# Reshaping a minibinder for a staphylococcal TetR-like domain

The target is a TetR-like C-terminal domain-containing protein from Staphylococcus, possibly just one domain of it. The site is mostly helical, with hydrophobic side chains flanked by charged and polar ones.

Target sequence: MAKSEDNEKALREILYVIDDQYTILKTLFKRSYLNIVKQTLSKKMRDNMNQENNEITIQFLSSAVVGIIVWWIEASKPCDIDTLTTELSVLLEPHSKHL

Starting binder: MSEEEEREREKEIFRFYAELFDDIMDNIKDEIDEDDDEDDEDKAEKMALLYFIYNVIKRLGKIAGDEEELEEFKEKVEEVAEAIRS

Predicted starting complex, target first:
């Protein structure tokens, strides 16, 4: 519970920065930068997770995080930060002990 | 949970993102080294991404209270910024 709350807090801080820099970040939406971010996140997850976790789980988690944030940016922030933070944290919670 | 345990968890989360963004910054530097004729728009985009990275880490580092790691990260950010502008 405390670890989940700390992860949610970090996600919220990231979203605040995205919101503050929204116009510039929407312009920065290039496939090459997104691929670098996703691949780097996958690598960090792989390095920090139990060897028993398979690659499909790692790809699912990294793709979901990046994909949801990108969707939020491209759809012109269709929900507020509190909603996005809460919903994404709930989706990640079954796997948070591996992060 | 003790304050010490909470602080240590906050530092673990901060270090995870600091390492993540450090690796991303390394990729930005590698791209600069491979393409010496970038135009001003490409440089502005890299600077904007770098500014985003720094602002995230600054927020997380303040929460974690890890001033030493944050200062080291700032030094890397300044190095990459100089590389982008050169």
């Amino acid at each position: 519970m405390a670890k989940s709350e700390d992860n949610e807090k970090a996600l919220r801080e990231i979203l605040y920065v995205i919101d503050d820099q929204y116009t510039i970040l929407k312009t920065l939406f290039k496939r090459s930068y997104l691929n670098i971010v996703k691949q780097t996140l996958s690598k960090k997850m792989r390095d920090n997770m139990n060897q028993e976790n398979n690659e499909i789980t790692i790809q699912f988690l990294s793709s979901a995080v990046v994909g949801i944030i990108v969707w939020w940016i491209e759809a012109s922030k269709p929900c507020d930060i509190d909603t996005l933070t809460t919903e994404l944290s709930v989706l990640l919670e079954p796997h948070s002990k591996h992060l | 949970m003790s304050e010490e345990e909470e602080r240590e968890r906050e530092k673990e989360i901060f270090r995870f993102y600091a390492e993540l963004f450090d690796d991303i910054m390394d990729n930005i530097k590698d791209e600069i080294d491979e393409d010496d004729d970038e135009d001003d728009e490409d440089k502005a985009e890299k600077m904007a991404l770098l500014y985003f990275i720094y602002n995230v880490i600054k927020r997380l580092g303040k929460i974690a209270g890890d001033e030493e790691e944050l200062e080291e990260f700032k030094e890397k950010v300044e190095e990459v910024a100089e590389a982008i502008r050169s």

This 86-residue minibinder meets the site with its first two helices. Each variant mutates the incumbent, the best binder so far. Structures and binding outcomes here are all computed predictions, with no affinity measurements behind them.

## Arginine 9 to tyrosine, glutamate 45 to arginine, leucine 60 to glutamine

Do these mutations leave binding unchanged?

Result: No, predicted binding falls sharply. The binder shifts pose, and Tyr9, on helix 1, trades a salt bridge with target Asp6 for a hydrogen bond to target Asp20. On helix 2, position 45 leaves target Leu28, and position 60 leaves target Ala10 and Glu13.

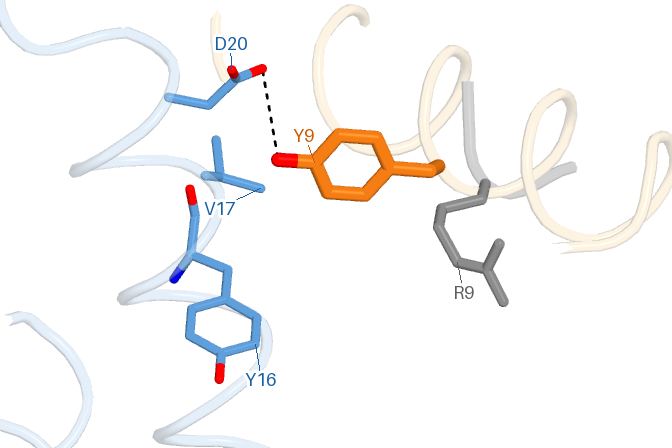
Arginine 9 to tyrosine near target Tyr16, Val17 and Asp20, with the old binder overlaid on the new pose (old side chain gray, new orange, target blue). In every panel, a dashed line is a polar contact in that particular model; some don't hold up in repeat predictions, and the text doesn't count them.

## Glutamate 19 to lysine, lysine 46 to phenylalanine, tyrosine 51 to phenylalanine

Could this set cost the binder some grip?

Result: No, the modelled grip stays about the same, and the incumbent stays too. Lys19, on helix 1, replaces a salt bridge to target Lys44 with a like-charge pairing. On helix 2, position 46 still only grazes target Tyr33, and position 51 still meets target Gln21. New contacts from binder Tyr17 and Ile28 may compensate.

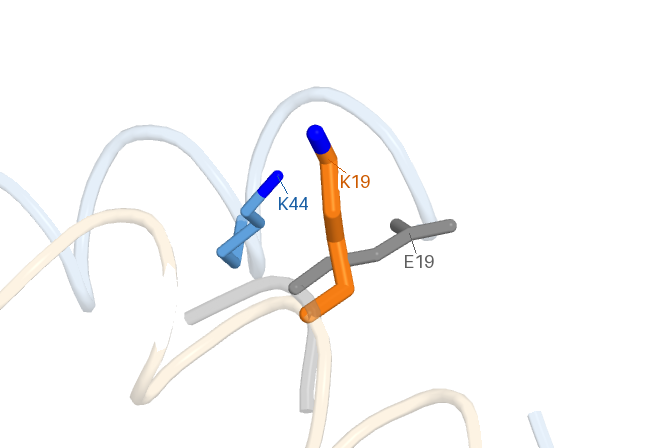
Glutamate 19 to lysine beside target Lys44.

## Arginine 9 to lysine, aspartate 42 to glycine, arginine 59 to methionine

Is this variant a poorer binder than the incumbent?

Result: Yes, far poorer by prediction, with no reliable pose. Lys9 keeps its charge, but neutral Met59 cannot recreate helix 2's salt bridge to target Glu13. Asp42 has no steady contact to lose, though glycine could weaken its helix.

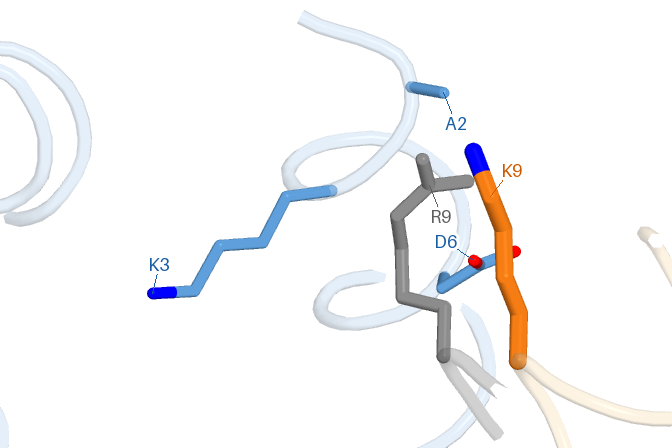
Arginine 9 to lysine near target Ala2, Lys3 and Asp6.

## Glutamate 19 to tryptophan, alanine 48 to arginine, tyrosine 51 to valine

Is this trio likely to make the binder stickier?

Result: No, likely much less sticky, and its placement is uncertain. The original side chains meet target Lys44, Leu28 and Gln21, respectively. Putting a long, charged arginine on helix 2 where a small alanine faces leucine is one plausible problem.

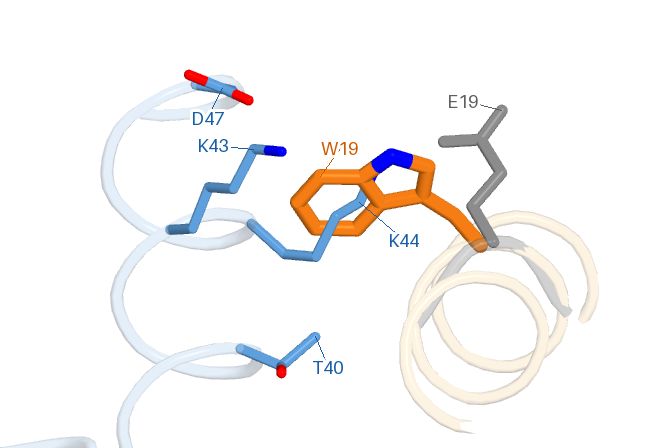
Glutamate 19 to tryptophan, overlaid on the earlier pose near target Lys43, Lys44 and Asp47.

## Asparagine 27 to tryptophan, asparagine 55 to aspartate, isoleucine 63 to valine

Would swapping in this variant improve our hit?

Result: No, it is a large predicted setback, without a convincing pose. In the incumbent, Asn27 on helix 1 touches target Ile36. On helix 2, Ile63 meets target Lys9 and Glu13, while Asn55 hydrogen-bonds to target Gln21. Asp55 may put an unwelcome charge beside target Val17.

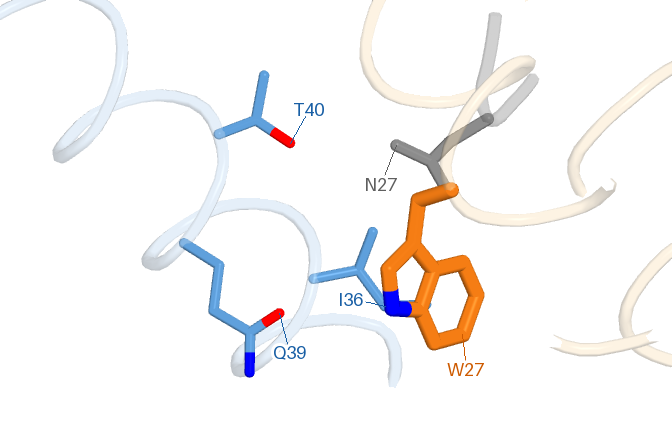
Asparagine 27 to tryptophan near target Ile36, Gln39 and Thr40.

## Isoleucine 24 to phenylalanine, glutamate 45 to valine, lysine 46 to phenylalanine

Briefly: these mutations and binding?

Result: They badly impair it, the prediction says. Phe24, on helix 1, adds target Ile36 to its partners Val37 and Thr40, and both Val45 and Phe46 settle against target Tyr33. Binder Asn27 and Leu49 lose their contacts, but the exchange hardly explains such a drop.

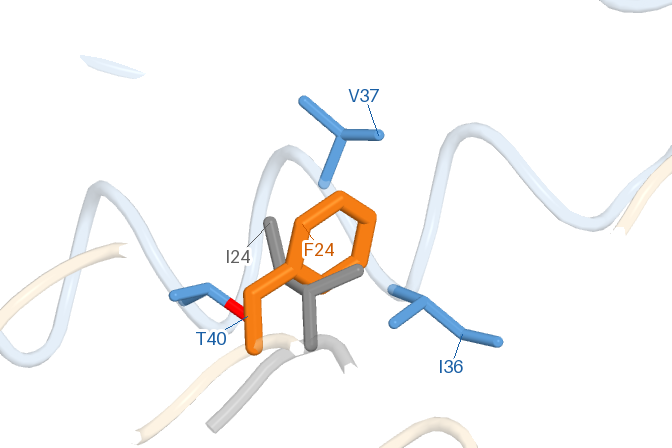
Isoleucine 24 to phenylalanine against target Ile36, Val37 and Thr40.

## Isoleucine 24 to lysine, phenylalanine 52 to tyrosine, isoleucine 63 to valine

Does binding survive these mutations unchanged?

Result: No, computed binding plunges, and no dependable pose emerges. Lys24 brings charge to a position facing target Val37. On helix 2, Tyr52 adds a hydroxyl where phenylalanine nestles among target Val17, Ile18 and Leu25. Either could be costly to bury, and Val63 shortens another contact residue.

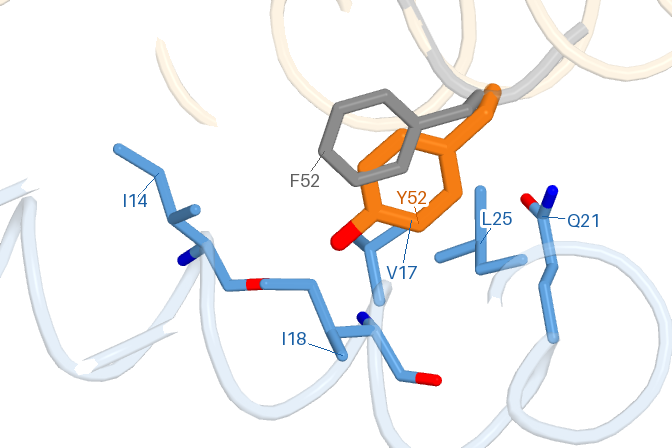
Phenylalanine 52 to tyrosine, overlaid on the earlier pose near target Val17, Ile18 and Leu25.

## Arginine 9 to histidine, tyrosine 17 to methionine, glutamate 45 to phenylalanine

Could this combination loosen the grip?

Result: Yes, the predicted grip loosens greatly, leaving the pose in doubt. Mostly neutral histidine is probably a poor partner for target Asp6. Helix 1 also loses the ring resting on target Ile14, and Phe45 adds bulk near target Leu28.

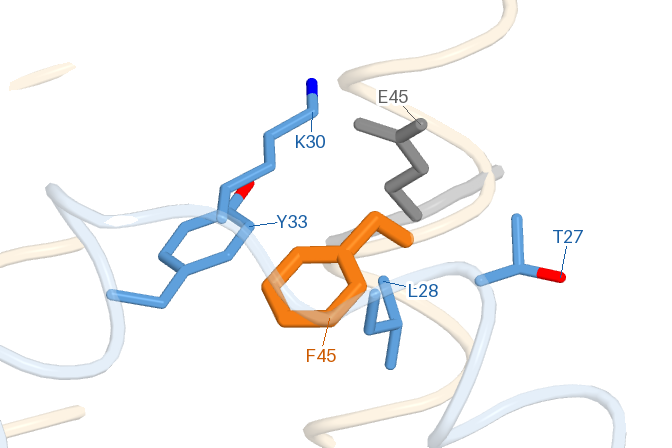
Glutamate 45 to phenylalanine, overlaid on the earlier pose near target Leu28, Lys30 and Tyr33.

## Lysine 46 to arginine, tyrosine 51 to phenylalanine, valine 56 to leucine

Do these conservative swaps make a poorer binder?

Result: Yes, a much poorer one is predicted, with no trustworthy placement. Phe51 appears tolerated in an earlier variant, and Lys46 only brushes target Tyr33. Suspicion therefore falls on Leu56, which may be too large for valine's place on helix 2, against target Ile14 and Val17.

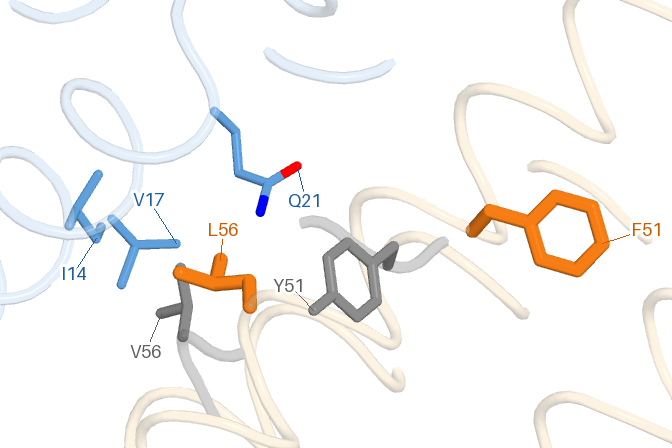
Valine 56 to leucine and tyrosine 51 to phenylalanine near target Ile14, Val17 and Gln21.

## Arginine 9 to glutamine, phenylalanine 16 to tyrosine, leucine 49 to valine

Is a stickier binder likely here?

Result: No, it is likely far less sticky, and the pose is unresolved. Gln9 cannot form a salt bridge with target Asp6. Tyr16 adds a hydroxyl to the helix 1 ring facing target Leu41, Lys44 and Asn48, while Val49, on helix 2, may fall short of target Tyr33.

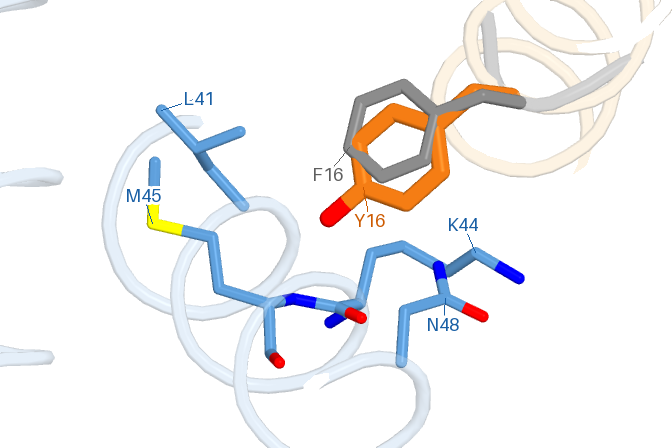
Phenylalanine 16 to tyrosine, overlaid on the earlier pose near target Leu41, Lys44 and Asn48.

## Glutamate 19 to arginine, lysine 46 to leucine, leucine 60 to glutamine

Would this variant be an upgrade on the incumbent?

Result: No, the prediction is a major setback, with no credible pose. Arg19 could repel target Lys44, but an earlier variant tolerates that charge reversal, and Lys46 has little contact to lose. Polar Gln60, replacing leucine against target Ala10 and Glu13, seems a likelier cause.

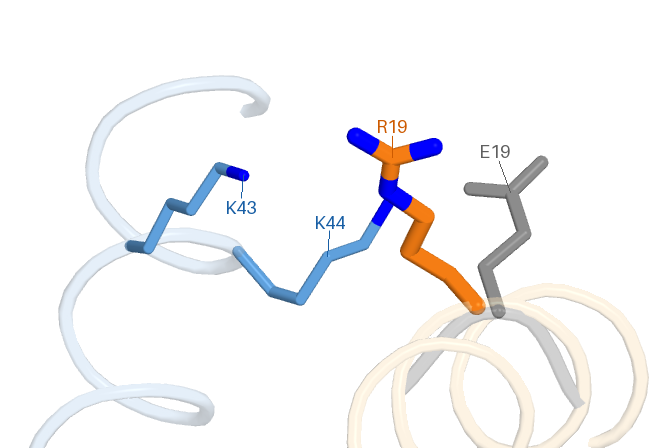
Glutamate 19 to arginine, overlaid on the earlier pose near target Lys43 and Lys44.

## Glutamate 10 to leucine, asparagine 27 to arginine, leucine 49 to phenylalanine

In short, what do these do to binding?

Result: They improve predicted binding, and this variant becomes the incumbent. On helix 1, Leu10 lies against target Asp6 and Lys9, where glutamate only skims the lysine. The longer Arg27 keeps target Ile36 and reaches target Gln39 with a hydrogen bond. Phe49 holds target Tyr33 and adds Val37, while binder Glu6 gains a salt bridge to target Lys9. Greater reach and nonpolar coverage may both help, though no mutation can be credited alone.

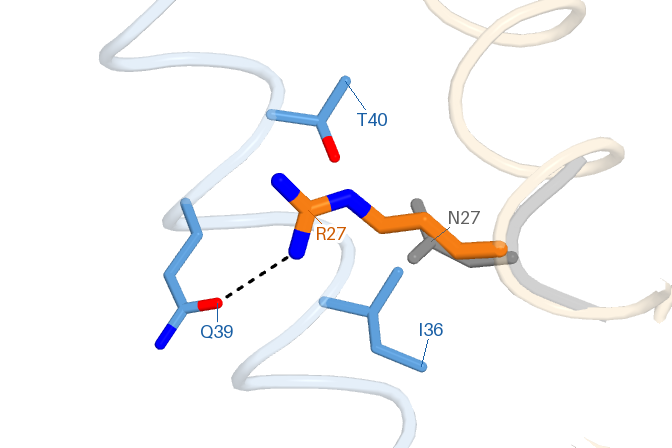
Asparagine 27 to arginine beside target Ile36, Gln39 and Thr40.

## Phenylalanine 16 to tryptophan, lysine 46 to histidine, asparagine 55 to leucine

Does this set leave binding where it is?

Result: No, modelled binding goes up, and all three mutations carry forward into a new incumbent. Trp16 presents a larger ring to the same target Leu41 and Lys44. Lys46 by now rests on target Tyr33, and His46 adds hydrogen bonds to that residue, one involving backbone. Leu55 gives up a hydrogen bond to target Gln21 and contact with Val17, leaning on Gln21 instead. Binder Leu60 gains target Ile14 as binder Tyr51 withdraws from Gln21. The gain belongs to the set.

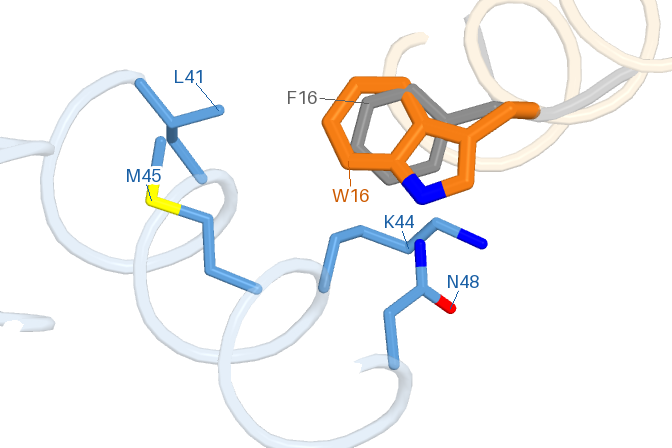
Phenylalanine 16 to tryptophan near target Leu41, Lys44, Met45 and Asn48.

## Aspartate 23 to threonine, phenylalanine 49 to tyrosine, phenylalanine 52 to asparagine

Could these mutations weaken the binder's hold?

Result: Yes, the expected hold weakens drastically, and no firm pose is found. Asp23, on helix 1, is only marginally involved, and Tyr49 keeps a ring for target Tyr33. Small, polar Asn52 is the likeliest problem, since the ring it replaces covers target Val17, Ile18, Gln21 and Leu25.

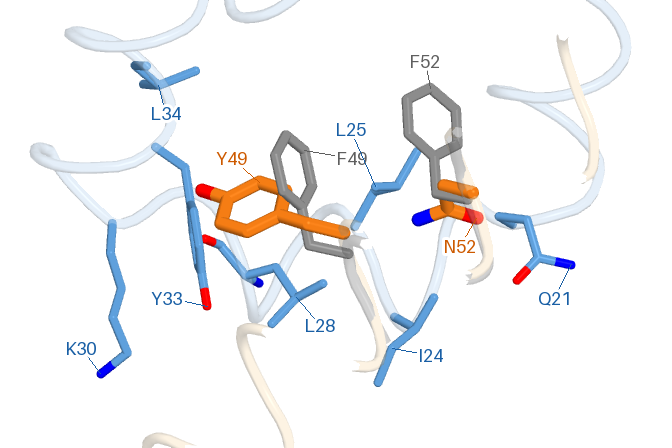
Phenylalanine 49 to tyrosine and phenylalanine 52 to asparagine, overlaid on the earlier pose near target Gln21, Leu25 and Tyr33.

## Arginine 9 to methionine, glutamate 12 to leucine, isoleucine 13 to methionine

Does this variant bind more poorly than the incumbent?

Result: Yes, far more poorly by prediction, and it cannot be placed reliably. Glu12 makes no lasting contact, but Arg9 pairs with target Asp6, and Ile13 sits against target Asp6 and Asn7. A greasier helix 1 may suit this polar patch badly.

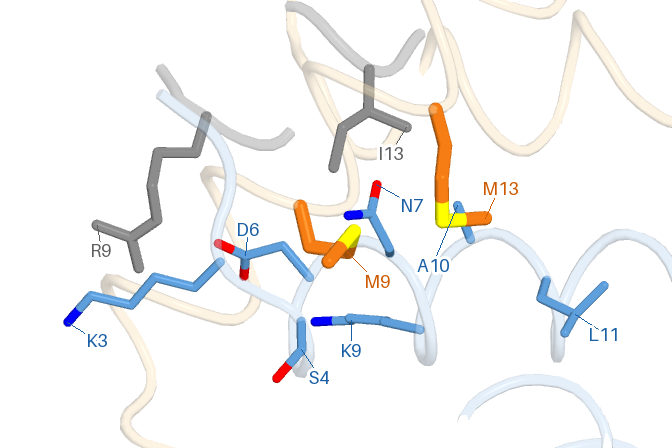
Isoleucine 13 and arginine 9 to methionine, overlaid on the earlier pose near target Lys3, Asp6 and Asn7.

## Arginine 9 to valine, isoleucine 13 to lysine, leucine 55 to phenylalanine

Are these likely to add stickiness?

Result: No, the binder is likely less sticky. Lys13 adds hydrogen bonds to target Asn7 and the backbone of target Leu99, and Phe55 stays on target Gln21. But Val9 loses the salt bridge to target Asp6, and binder Glu6 loses its own to target Lys9. Those losses may outweigh the gains.

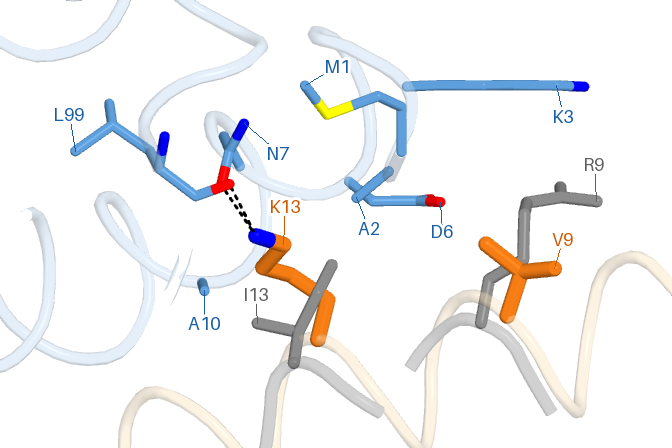
Isoleucine 13 to lysine and arginine 9 to valine near target Asp6, Asn7 and Leu99.

## Methionine 1 to asparagine, alanine 48 to arginine, phenylalanine 52 to tyrosine

Would adopting this variant improve our hit?

Result: No, it is a severe computed setback, with an unsettled pose. Met1, in a terminal loop, has no regular target partner. Arg48 and Tyr52 each recur from earlier losing variants, and both bring polar groups toward the hydrophobic stretch around target Leu25 and Leu28, a plausible mismatch.

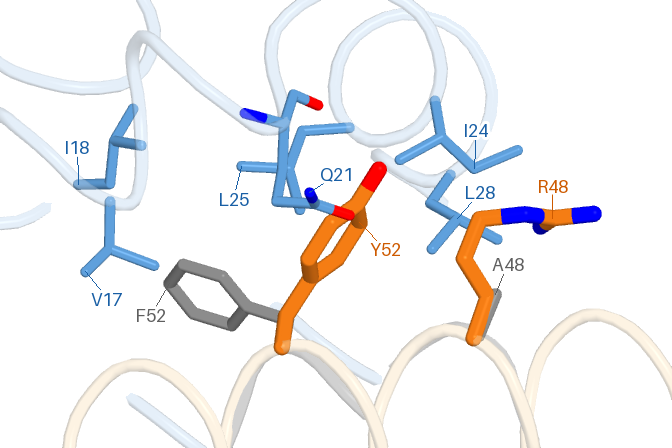
Phenylalanine 52 to tyrosine and alanine 48 to arginine, overlaid on the earlier pose near target Ile18, Leu25 and Leu28.

## Isoleucine 13 to threonine, leucine 20 to valine, tyrosine 51 to leucine

Briefly: the effect on binding?

Result: Predicted binding is impaired. On helix 1, Thr13 loses target Asn7, and Val20 loses target Thr40 while keeping Leu41 and Lys44. Position 51 remains peripheral. Binder Glu6 also loses its salt bridge, and new contacts from binder Phe14 apparently fail to offset the shorter side chains.

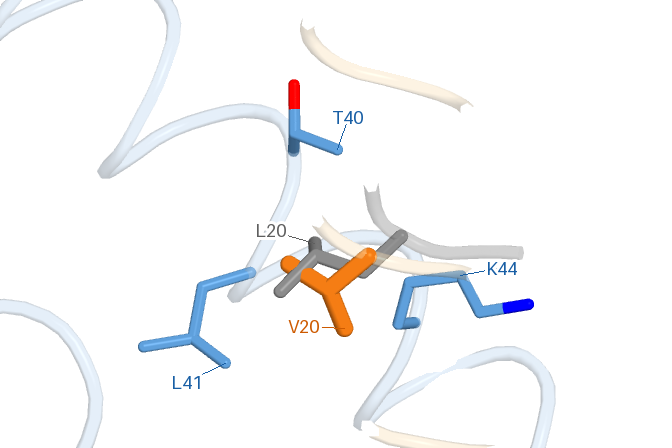
Leucine 20 to valine near target Thr40, Leu41 and Lys44.

## What this target wants

The best design carries Leu10, Trp16, Arg27, His46, Phe49 and Leu55. It is predicted to bind better than the start, with a confidently modelled interface.

Final binder: MSEEEERERLKEIFRWYAELFDDIMDRIKDEIDEDDDEDDEDKAEHMAFLYFIYLVIKRLGKIAGDEEELEEFKEKVEEVAEAIRS

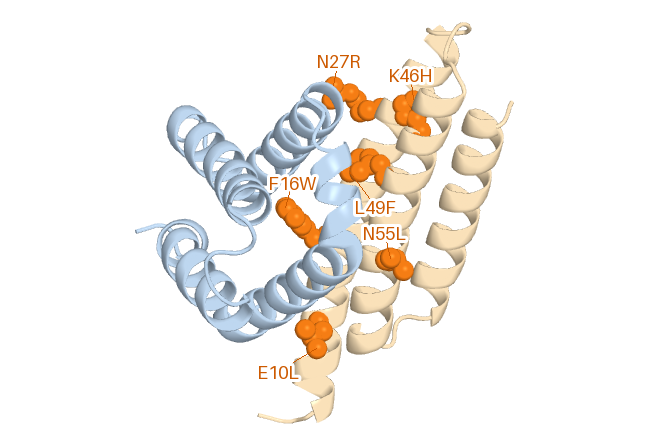
The final complex, with the target pale blue, the binder pale orange and mutated side chains as orange spheres.

Because mutations arrive in groups, each position's preference is an inference. The predictions favor a hydrophobic center: binder Phe52 over target Val17, Ile18 and Leu25, Val56 on target Val17, and Leu60 and Tyr17 on target Ile14. Binder Trp16, Leu20 and Ile24 cover the target helix bearing Val37, Thr40 and Leu41, while Phe49 meets target Tyr33.

Around that center, they favor arginines at binder positions 9 and 59 for target Asp6 and Glu13, with nonpolar Leu10 and Ile13 beside the first pair. Arg27 and His46 supply hydrogen bonds to target Gln39 and Tyr33. The salt bridge from binder Glu19 looks more negotiable.

The predictions argue against replacing binder Arg9, adding polar groups at 52 or 60, putting arginine at 48, or shortening 13 and 20. Extra bulk at 24 or 56 also looks risky, even when the side chain stays hydrophobic.